Mutating a minibinder against a Trinickia DUF971 protein

The target is a DUF971 domain-containing protein from Trinickia.

Target sequence: METPQRIALNRTVRTLTVHWQDGRVDEFSDSTLRANCPCSACRRIRLQGGTIAIADEVAVFGIQPMGYGIQLVFSDGHSQGIYPWVYLDALAPRALVLQT

Starting minibinder sequence: GEEVVPIKSFKLSPSMVRILRRAAELLKTAGEKEKKKFIEDNEKEFKEFMGDKNYDWLMNNDDMIFQYLENFVLSVSDELKKLAQ

Backbone model:
């Protein structure tokens, strides 16, 4: 389990940036994080083929480090998601396969 | 403005690995009271792992207990599988 070097929240542009120990930097929009909330209810909706209704202006209002990840509080009142470091790593935009 | 979130670097201790294995068994059969009691019985280890503030938050948010334990077990499962190769 790899802990990030640092995390930065930009409330103006509504992004969360993860700086990993190996120097990789991944930027997530708050709406992407909300759409991919790994809580039980949100996972159930996606598994059933549904989509989570996301307001265009959804923002992260709070972050709570939990040891193995972060708990996020969103502007829509949703606070049930804990995002493990391994989940953020898997969710990160893949590097382009530029060779192809 | 950009705000930096304080992150503590962790390694899983041997005691935390033991707790994780027991949590995995507990998730199969135990009720919500038993899951909360499990965390309370291992307060020292959980506080060392997540910090006193976060521990207190979790103990005051019963509806998060199951998700916390499940995510904890899942976070380590893939690592253990990689190490077993």
């Amino acid at each position: 389990m790899e802990t990030p070097q640092r995390i930065a929240l930009n409330r103006t542009v509504r992004t969360l940036t993860v700086h990993w120990q190996d120097g990789r930097v991944d930027e997530f929009s708050d709406s992407t994080l909300r759409a991919n909330c790994p809580c039980s209810a949100c996972r159930r909706i996606r598994l059933q083929g549904g989509t989570i209704a996301i307001a265009d202006e959804v923002a992260v209002f709070g972050i709570q480090p939990m040891g193995y990840g972060i708990q996020l509080v969103f502007s829509d009142g949703h606070s049930q998601g804990i995002y493990p470091w391994v989940y953020l790593d898997a969710l990160a935009p893949r590097a382009l396969v530029l060779q192809t | 403005g950009e705000e930096v979130v304080p992150i503590k670097s962790f390694k899983l201790s041997p005691s935390m690995v033991r707790i994780l294995r027991r949590a995995a068994e507990l998730l199969k059969t135990a009720g919500e009271k038993e899951k909360k009691k499990f965390i309370e019985d291992n307060e020292k280890e959980f506080k060392e792992f997540m910090g006193d503030k976060n521990y207190d938050w979790l103990m005051n948010n019963d509806d998060m207990i199951f998700q916390y334990l499940e995510n904890f077990v899942l976070s380590v499962s893939d690592e253990l599988k990689k190490l077993a190769q």

All structures and changes in binding described here are computer predictions, not laboratory measurements.

Q: Binder Glu79, in a loop, rests against target Met1 and hydrogen-bonds to its backbone. What does p.Glu79Ile do?

A: Predicted binding is unchanged, and the starting design remains the incumbent, the best design so far and the parent of the next mutant. Isoleucine still touches target Met1 without the hydrogen bond, which suggests that this bond contributes little.

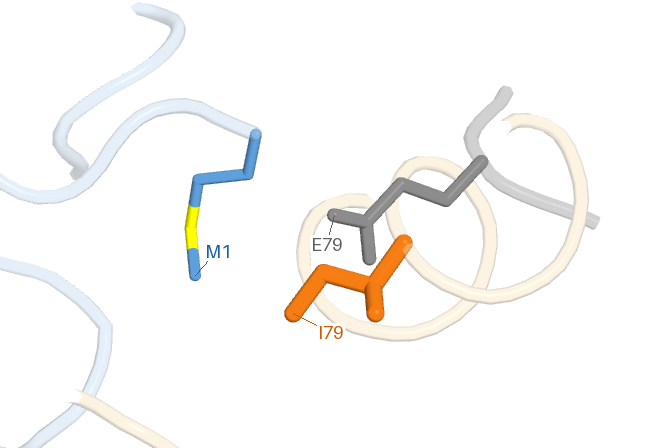
The p.Glu79Ile site near target Met1, with the old binder overlaid on the new pose, the old side chain gray, the new one orange and target residues blue. Each close-up shows one of several predicted models, with close polar atoms joined by dashes; the discussion ignores those that don't recur across predictions.

Q: Binder Lys8, also in a loop, only grazes target Thr3. How does p.Lys8Tyr fare?

A: The mutation is predicted to be tolerated, but offers no gain and is not kept. Tyrosine makes equally faint contact, so its ring apparently finds no useful surface.

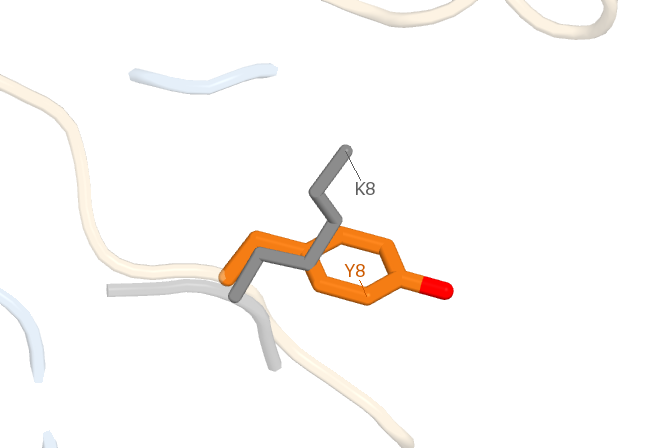
The p.Lys8Tyr site, with no target residue close enough to draw.

Q: Binder Phe49, in helix 2, lies against target Gly67 and Tyr68. What follows from adding a hydroxyl with p.Phe49Tyr?

A: Predicted binding stays about level, and the incumbent stands. The ring keeps both contacts and adds a hydrogen bond to the backbone of target Tyr68. Such a bond may merely repay the cost of taking the hydroxyl out of water.

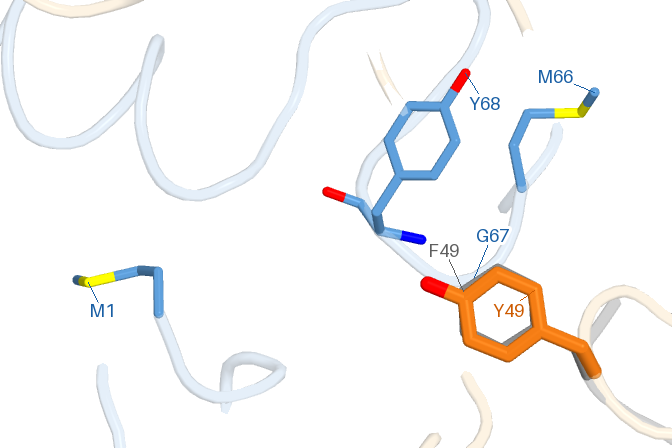
The p.Phe49Tyr site with target Met1, Met66, Gly67 and Tyr68.

Q: Binder Tyr68, in helix 4, nestles against target Met66, Tyr68 and Ile82, and its backbone hydrogen-bonds to that target tyrosine. Binder Leu12, in a loop, has no consistent target contact, and Lys53, in helix 3, brushes target Gln64. What happens with p.Leu12Tyr, p.Lys53Asn and p.Tyr68His together?

A: Predicted binding is reduced, and the mutant is dropped. It cannot be placed reliably on the target, so its contacts are unknown. The smaller, more polar histidine may suit the hydrophobic patch poorly, but the three effects cannot be separated.

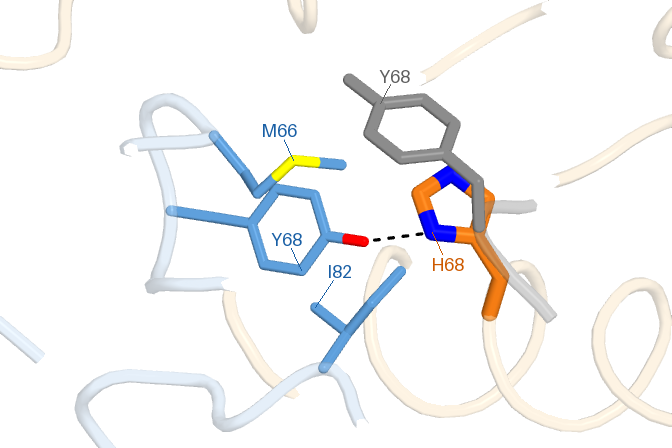
The p.Tyr68His site with target Met66, Tyr68 and Ile82.

Q: What if p.Tyr68Arg alone replaces the binder ring that meets target Met66, Tyr68 and Ile82?

A: This mutant is expected to be a much weaker binder and is discarded. No dependable binding arrangement emerges. A flexible, charged side chain is probably a poor substitute for a ring among these largely nonpolar neighbours.

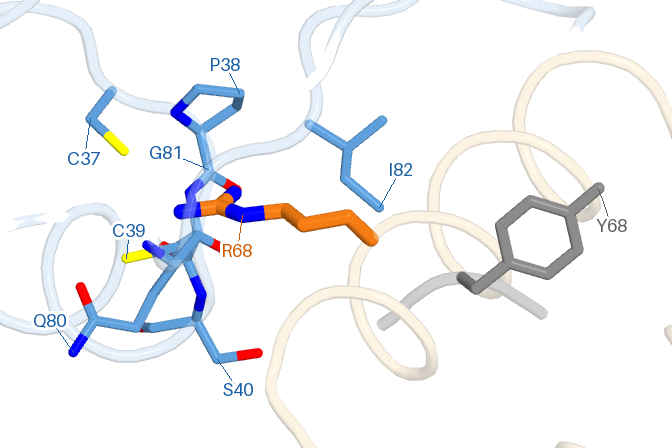
The p.Tyr68Arg mutant overlaid on the earlier pose, with target residues including Cys39, Ser40, Gln80 and Ile82.

Q: The mutation p.Tyr68Phe leaves the binder an aromatic ring for those same three target residues and removes only the hydroxyl. What is the effect?

A: Predicted binding is far weaker, so tyrosine stays. The mutant's position on the target is uncertain. The hydroxyl seems to matter, although the incumbent's contacts do not show why: the hydrogen bond seen here uses the binder's backbone.

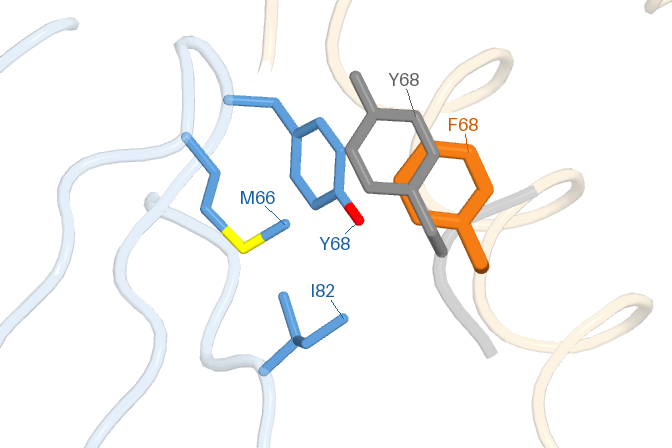
The p.Tyr68Phe site with target Met66, Tyr68 and Ile82.

Q: Glu3, in the binder's strand, pairs backbones with target Leu9 and forms a salt bridge with target Arg11. In binder helix 4, Met64 touches target Gln80 and Ile82, and Phe72 touches target Tyr68. How do p.Glu3Val, p.Met64Ala and p.Phe72Tyr fare together?

A: The combination is predicted to be damaging and is set aside, with no trustworthy complex to inspect. Losing the charge, shrinking the methionine or adding a hydroxyl to the ring could each contribute.

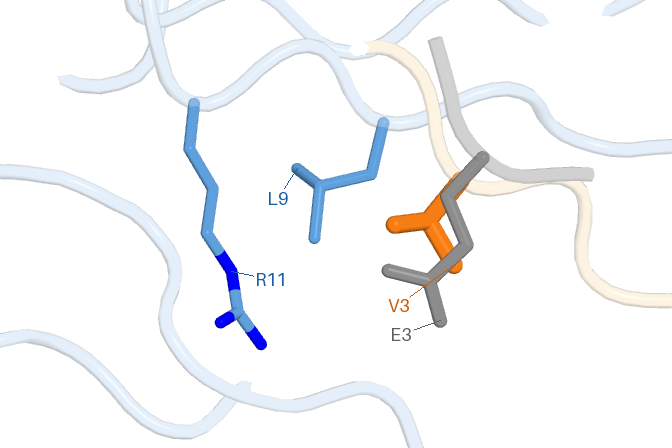
The p.Glu3Val site with target Leu9 and Arg11.

Q: Binder Ile7, in the loop after the strand, contacts target Ile7, Pro65 and Trp85. What does p.Ile7Pro do?

A: Predicted binding is improved, and this mutant becomes the incumbent. Proline gives up those contacts and makes a backbone hydrogen bond to target Thr3. The strand pairing shifts: binder Glu2 takes over from Glu3 at target Leu9 and Arg11, while binder Val5 loses its backbone bond to target Ile7. Proline restricts the backbone and may favor this new alignment.

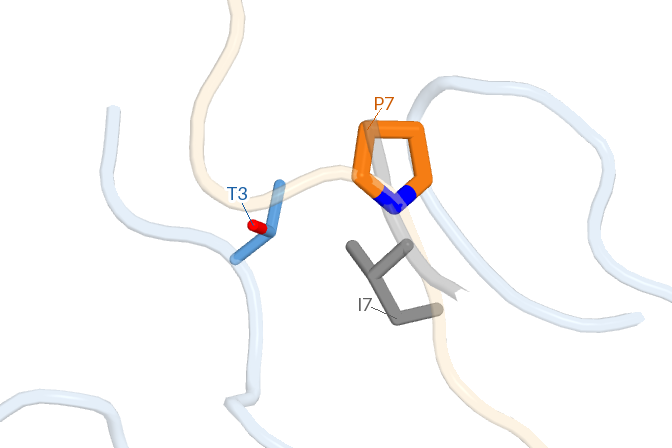
The p.Ile7Pro site with target Thr3, the old binder overlaid on the new pose.

Q: Binder Glu2 now lies against target Leu9, pairs with its backbone and forms a salt bridge with target Arg11. What comes of removing the charge with p.Glu2Gln?

A: Predicted binding is unchanged, and glutamate is retained. Glutamine preserves both interactions with target Leu9 but loses the salt bridge, suggesting that the charge pair is dispensable.

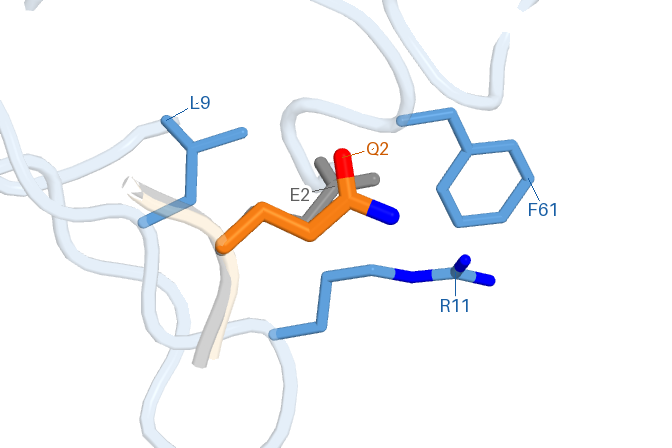
The p.Glu2Gln site with target Leu9, Arg11 and Phe61.

Q: Binder Phe66, in helix 4, has only glancing contact with target Ser40. How does p.Phe66Lys turn out?

A: Predicted binding is greatly reduced, and the mutant, which has no reliable placement, is rejected. Target contacts do not explain this. The phenylalanine may support the binder's own fold, where a charge could be disruptive.

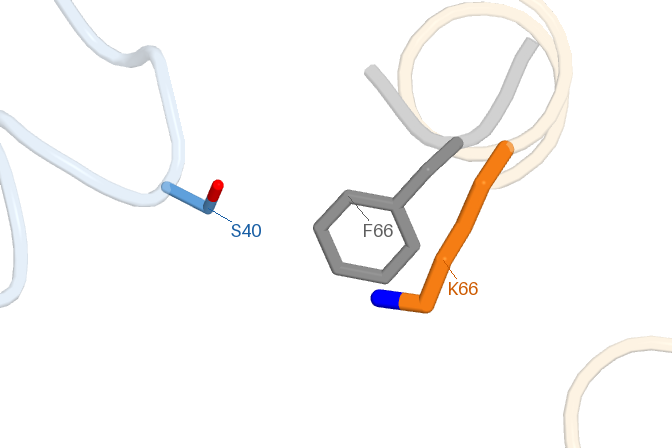
The p.Phe66Lys site with target Ser40.

Q: Binder Tyr68 still sits against target Met66, Tyr68 and Ile82. What happens when p.Tyr68Gln puts an amide there?

A: A much weaker binder is expected, and the incumbent stays. The bound arrangement is unresolved. Glutamine can form hydrogen bonds, but presumably lacks the reach and broad packing surface of tyrosine.

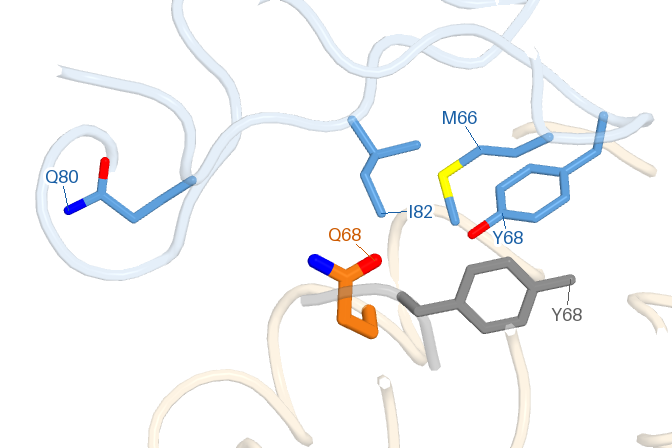
The p.Tyr68Gln site with target Met66, Tyr68, Gln80 and Ile82.

Q: Binder Asn71, in helix 4, touches target Tyr68 and hydrogen-bonds to target Arg43 and the backbone of target Ile82. What does p.Asn71Trp bring?

A: It is predicted to be severely damaging and is not adopted. No credible complex is available, but the bulky indole probably cannot fit this space or reproduce the amide's hydrogen bonds.

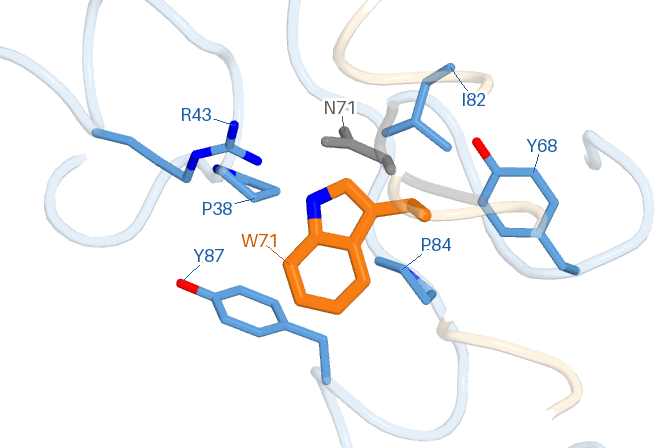
The p.Asn71Trp site with target Pro38, Arg43, Tyr68, Ile82, Pro84 and Tyr87.

Q: Binder Ser13, in a loop, and Leu20, in helix 1, make no lasting target contact, while Asn71 meets target Arg43, Tyr68 and Ile82. What about p.Ser13Thr, p.Leu20Tyr and p.Asn71Gly together?

A: Predicted binding is much weaker, and none is kept. The mutant cannot be positioned with confidence. Glycine removes the amide and tends to destabilize helices, making it a plausible cause, though the other mutations could disturb the fold.

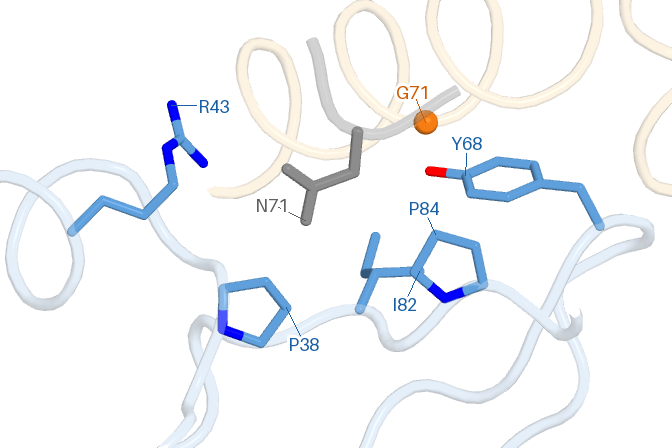
The p.Asn71Gly site overlaid on the earlier pose, with target Pro38, Arg43, Tyr68, Ile82 and Pro84.

Q: Binder Glu3 now forms a salt bridge with target Arg6 and touches target Ala8. Binder Ser9, in a loop, skims target Thr3, and Leu74, in binder helix 4, skims target Arg43. How do p.Glu3Gln, p.Ser9Pro and p.Leu74Tyr fare?

A: Together they leave predicted binding unchanged and are not carried forward. In the binder, Gln3 pairs backbones with target Leu9, Pro9 remains marginal and Tyr74 finds no steady partner. Backbone bonding to target Thr3 passes from binder Pro7 and Lys8 to Phe10, so gains and losses may cancel.

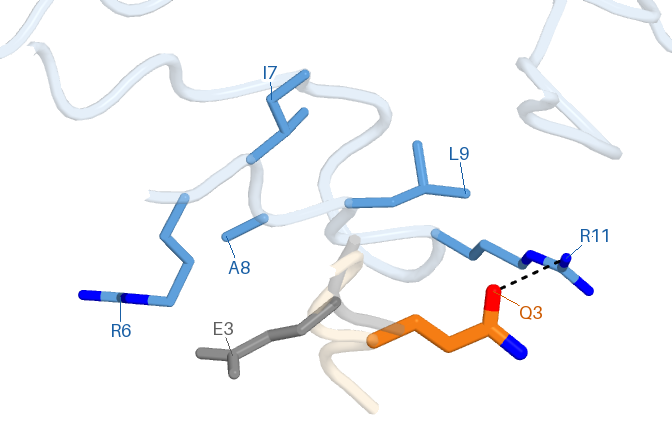
The p.Glu3Gln site with target Arg6, Ile7, Ala8, Leu9 and Arg11.

Q: Binder Phe72 leans on target Tyr68 and hydrogen-bonds to it through its own backbone. What is the effect of p.Phe72Glu?

A: Predicted binding is sharply reduced, so phenylalanine stays. The new contacts cannot be determined, but replacing a ring with a carboxylate likely sacrifices aromatic packing and puts a charge in nonpolar surroundings.

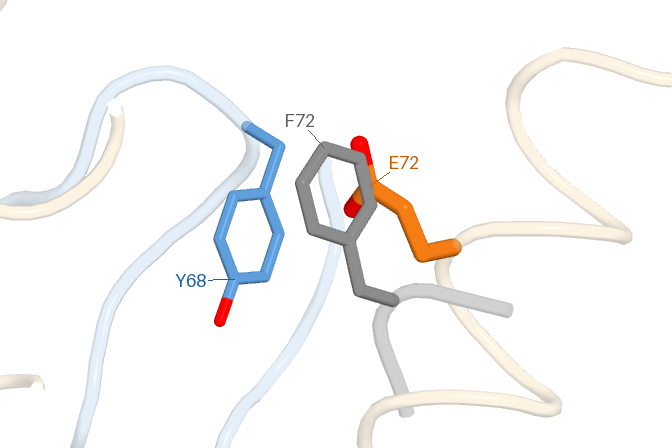
The p.Phe72Glu site with target Tyr68.

Q: Binder Met50, in helix 2, rests on target Met66. What happens with p.Met50Lys?

A: The mutant is expected to be a far weaker binder and is dropped. It has no well-defined place on the target. Lysine resembles methionine in length, but its charged tip is probably costly to bury.

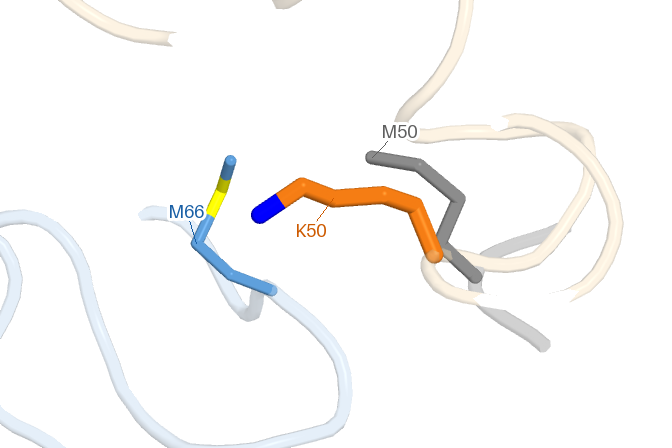
The p.Met50Lys site with target Met66.

Q: Binder Phe49 touches target Gly67 and Tyr68, binder Ser75 in helix 4 touches target Pro84, and binder Leu80 in helix 5 has no regular target partner. What do p.Phe49Leu, p.Ser75Ala and p.Leu80Arg do together?

A: Predicted binding is stronger, and all three enter the incumbent. Binder Leu49 keeps only the contact with target Gly67, binder Ala75 stays on target Pro84, and binder Arg80 just reaches target Val86. Binder Leu83 gains contacts with target Pro38, Pro84 and Tyr87, while binder Asn71 loses its bond to target Arg43. The added hydrophobic packing may explain the gain, but no single mutation can be credited.

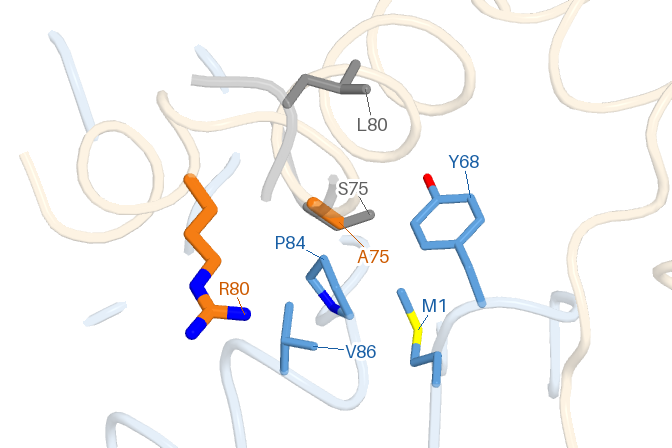
The p.Ser75Ala and p.Leu80Arg sites with target Met1, Tyr68, Pro84 and Val86.

Q: In this incumbent, binder Tyr68 keeps its earlier contacts and also hydrogen-bonds to the backbone of target Met66. How does p.Tyr68Phe fare here?

A: It is again predicted to be highly damaging and is rejected. Phenylalanine still meets target Met66, Tyr68 and Ile82, but the hydroxyl's bond is gone, and binder Leu83 loses target Pro38 and Pro84. The hydroxyl appears to anchor the binder in a way the ring alone cannot.

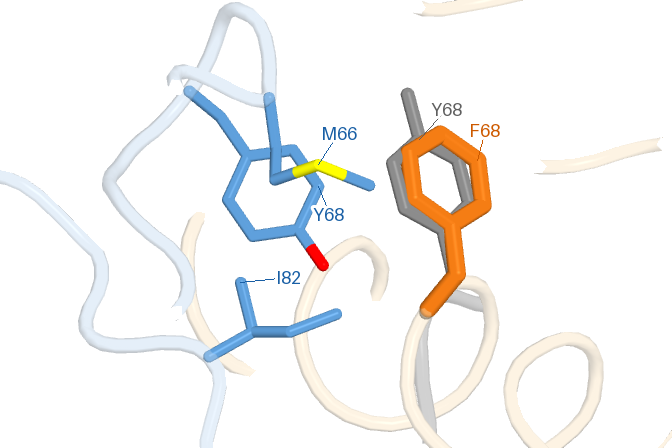
The p.Tyr68Phe site with target Met66, Tyr68 and Ile82.

Q: Binder Ser9 lightly brushes target Met1 and Thr3. What does p.Ser9Pro do by itself?

A: The mutation is predicted to be advantageous and is kept. Proline hardly touches target Thr3, but binder Phe10 gains a backbone hydrogen bond to that residue as binder Lys8 loses its bonds to target Thr3 and Gln21. Loop stiffening may help, though the earlier triple mutant containing this proline gained the same bond without benefit. The effect may depend on the surrounding sequence.

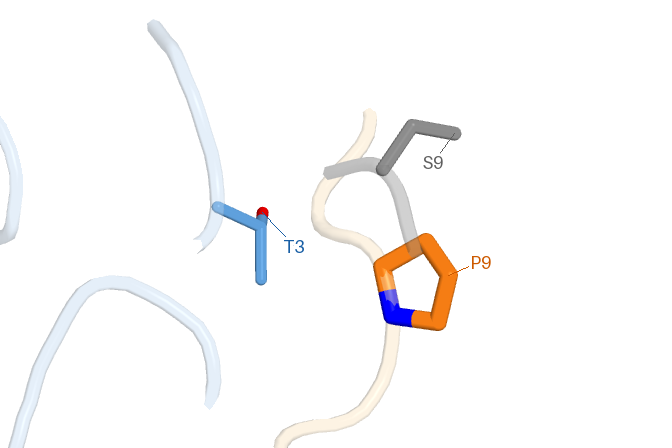
The p.Ser9Pro site with target Thr3.

The best design overall carries p.Ile7Pro, p.Ser9Pro, p.Phe49Leu, p.Ser75Ala and p.Leu80Arg. Its predicted binding is much stronger than that of the starting design, and its interface is modelled with confidence.

Final sequence: GEEVVPPKPFKLSPSMVRILRRAAELLKTAGEKEKKKFIEDNEKEFKELMGDKNYDWLMNNDDMIFQYLENFVLAVSDERKKLAQ

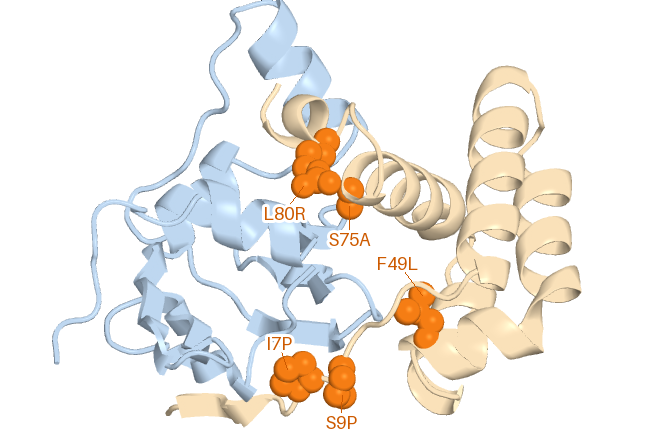
The final complex, with the target pale blue, the binder pale orange and side chains that differ from the start as orange spheres.

The predictions favor a binder that covers target Met66, Tyr68 and Ile82 with nonpolar side chains while hydrogen-bonding to the nearby target backbone. Binder helix 4 carries much of this interface. Position 68 calls for tyrosine, apparently for both its ring and its hydroxyl. Position 71 favors the compact amide of asparagine, which finally bonds to the backbones of target Pro38 and Ile82. Binder Phe72 and Met50 supply hydrophobic partners for target Tyr68 and Met66, respectively.

Around this centre, the predictions favor prolines at binder positions 7 and 9, and Leu49, Ala75 and Arg80 as a set, with binder Leu83 against target Pro38, Pro84 and Tyr87. Binder Trp57, Met64 and Gln67 add packing, and binder Glu70 pairs with target Arg43, though none of these is tested alone. The mutations tried at binder positions 2, 8 and 79 make little predicted difference.

The changes to avoid in the binder, by these predictions, are replacing Tyr68, even with phenylalanine, putting a bulky ring at position 71, and introducing charge at Met50, Phe72 or Phe66, however little the last appears to touch the target.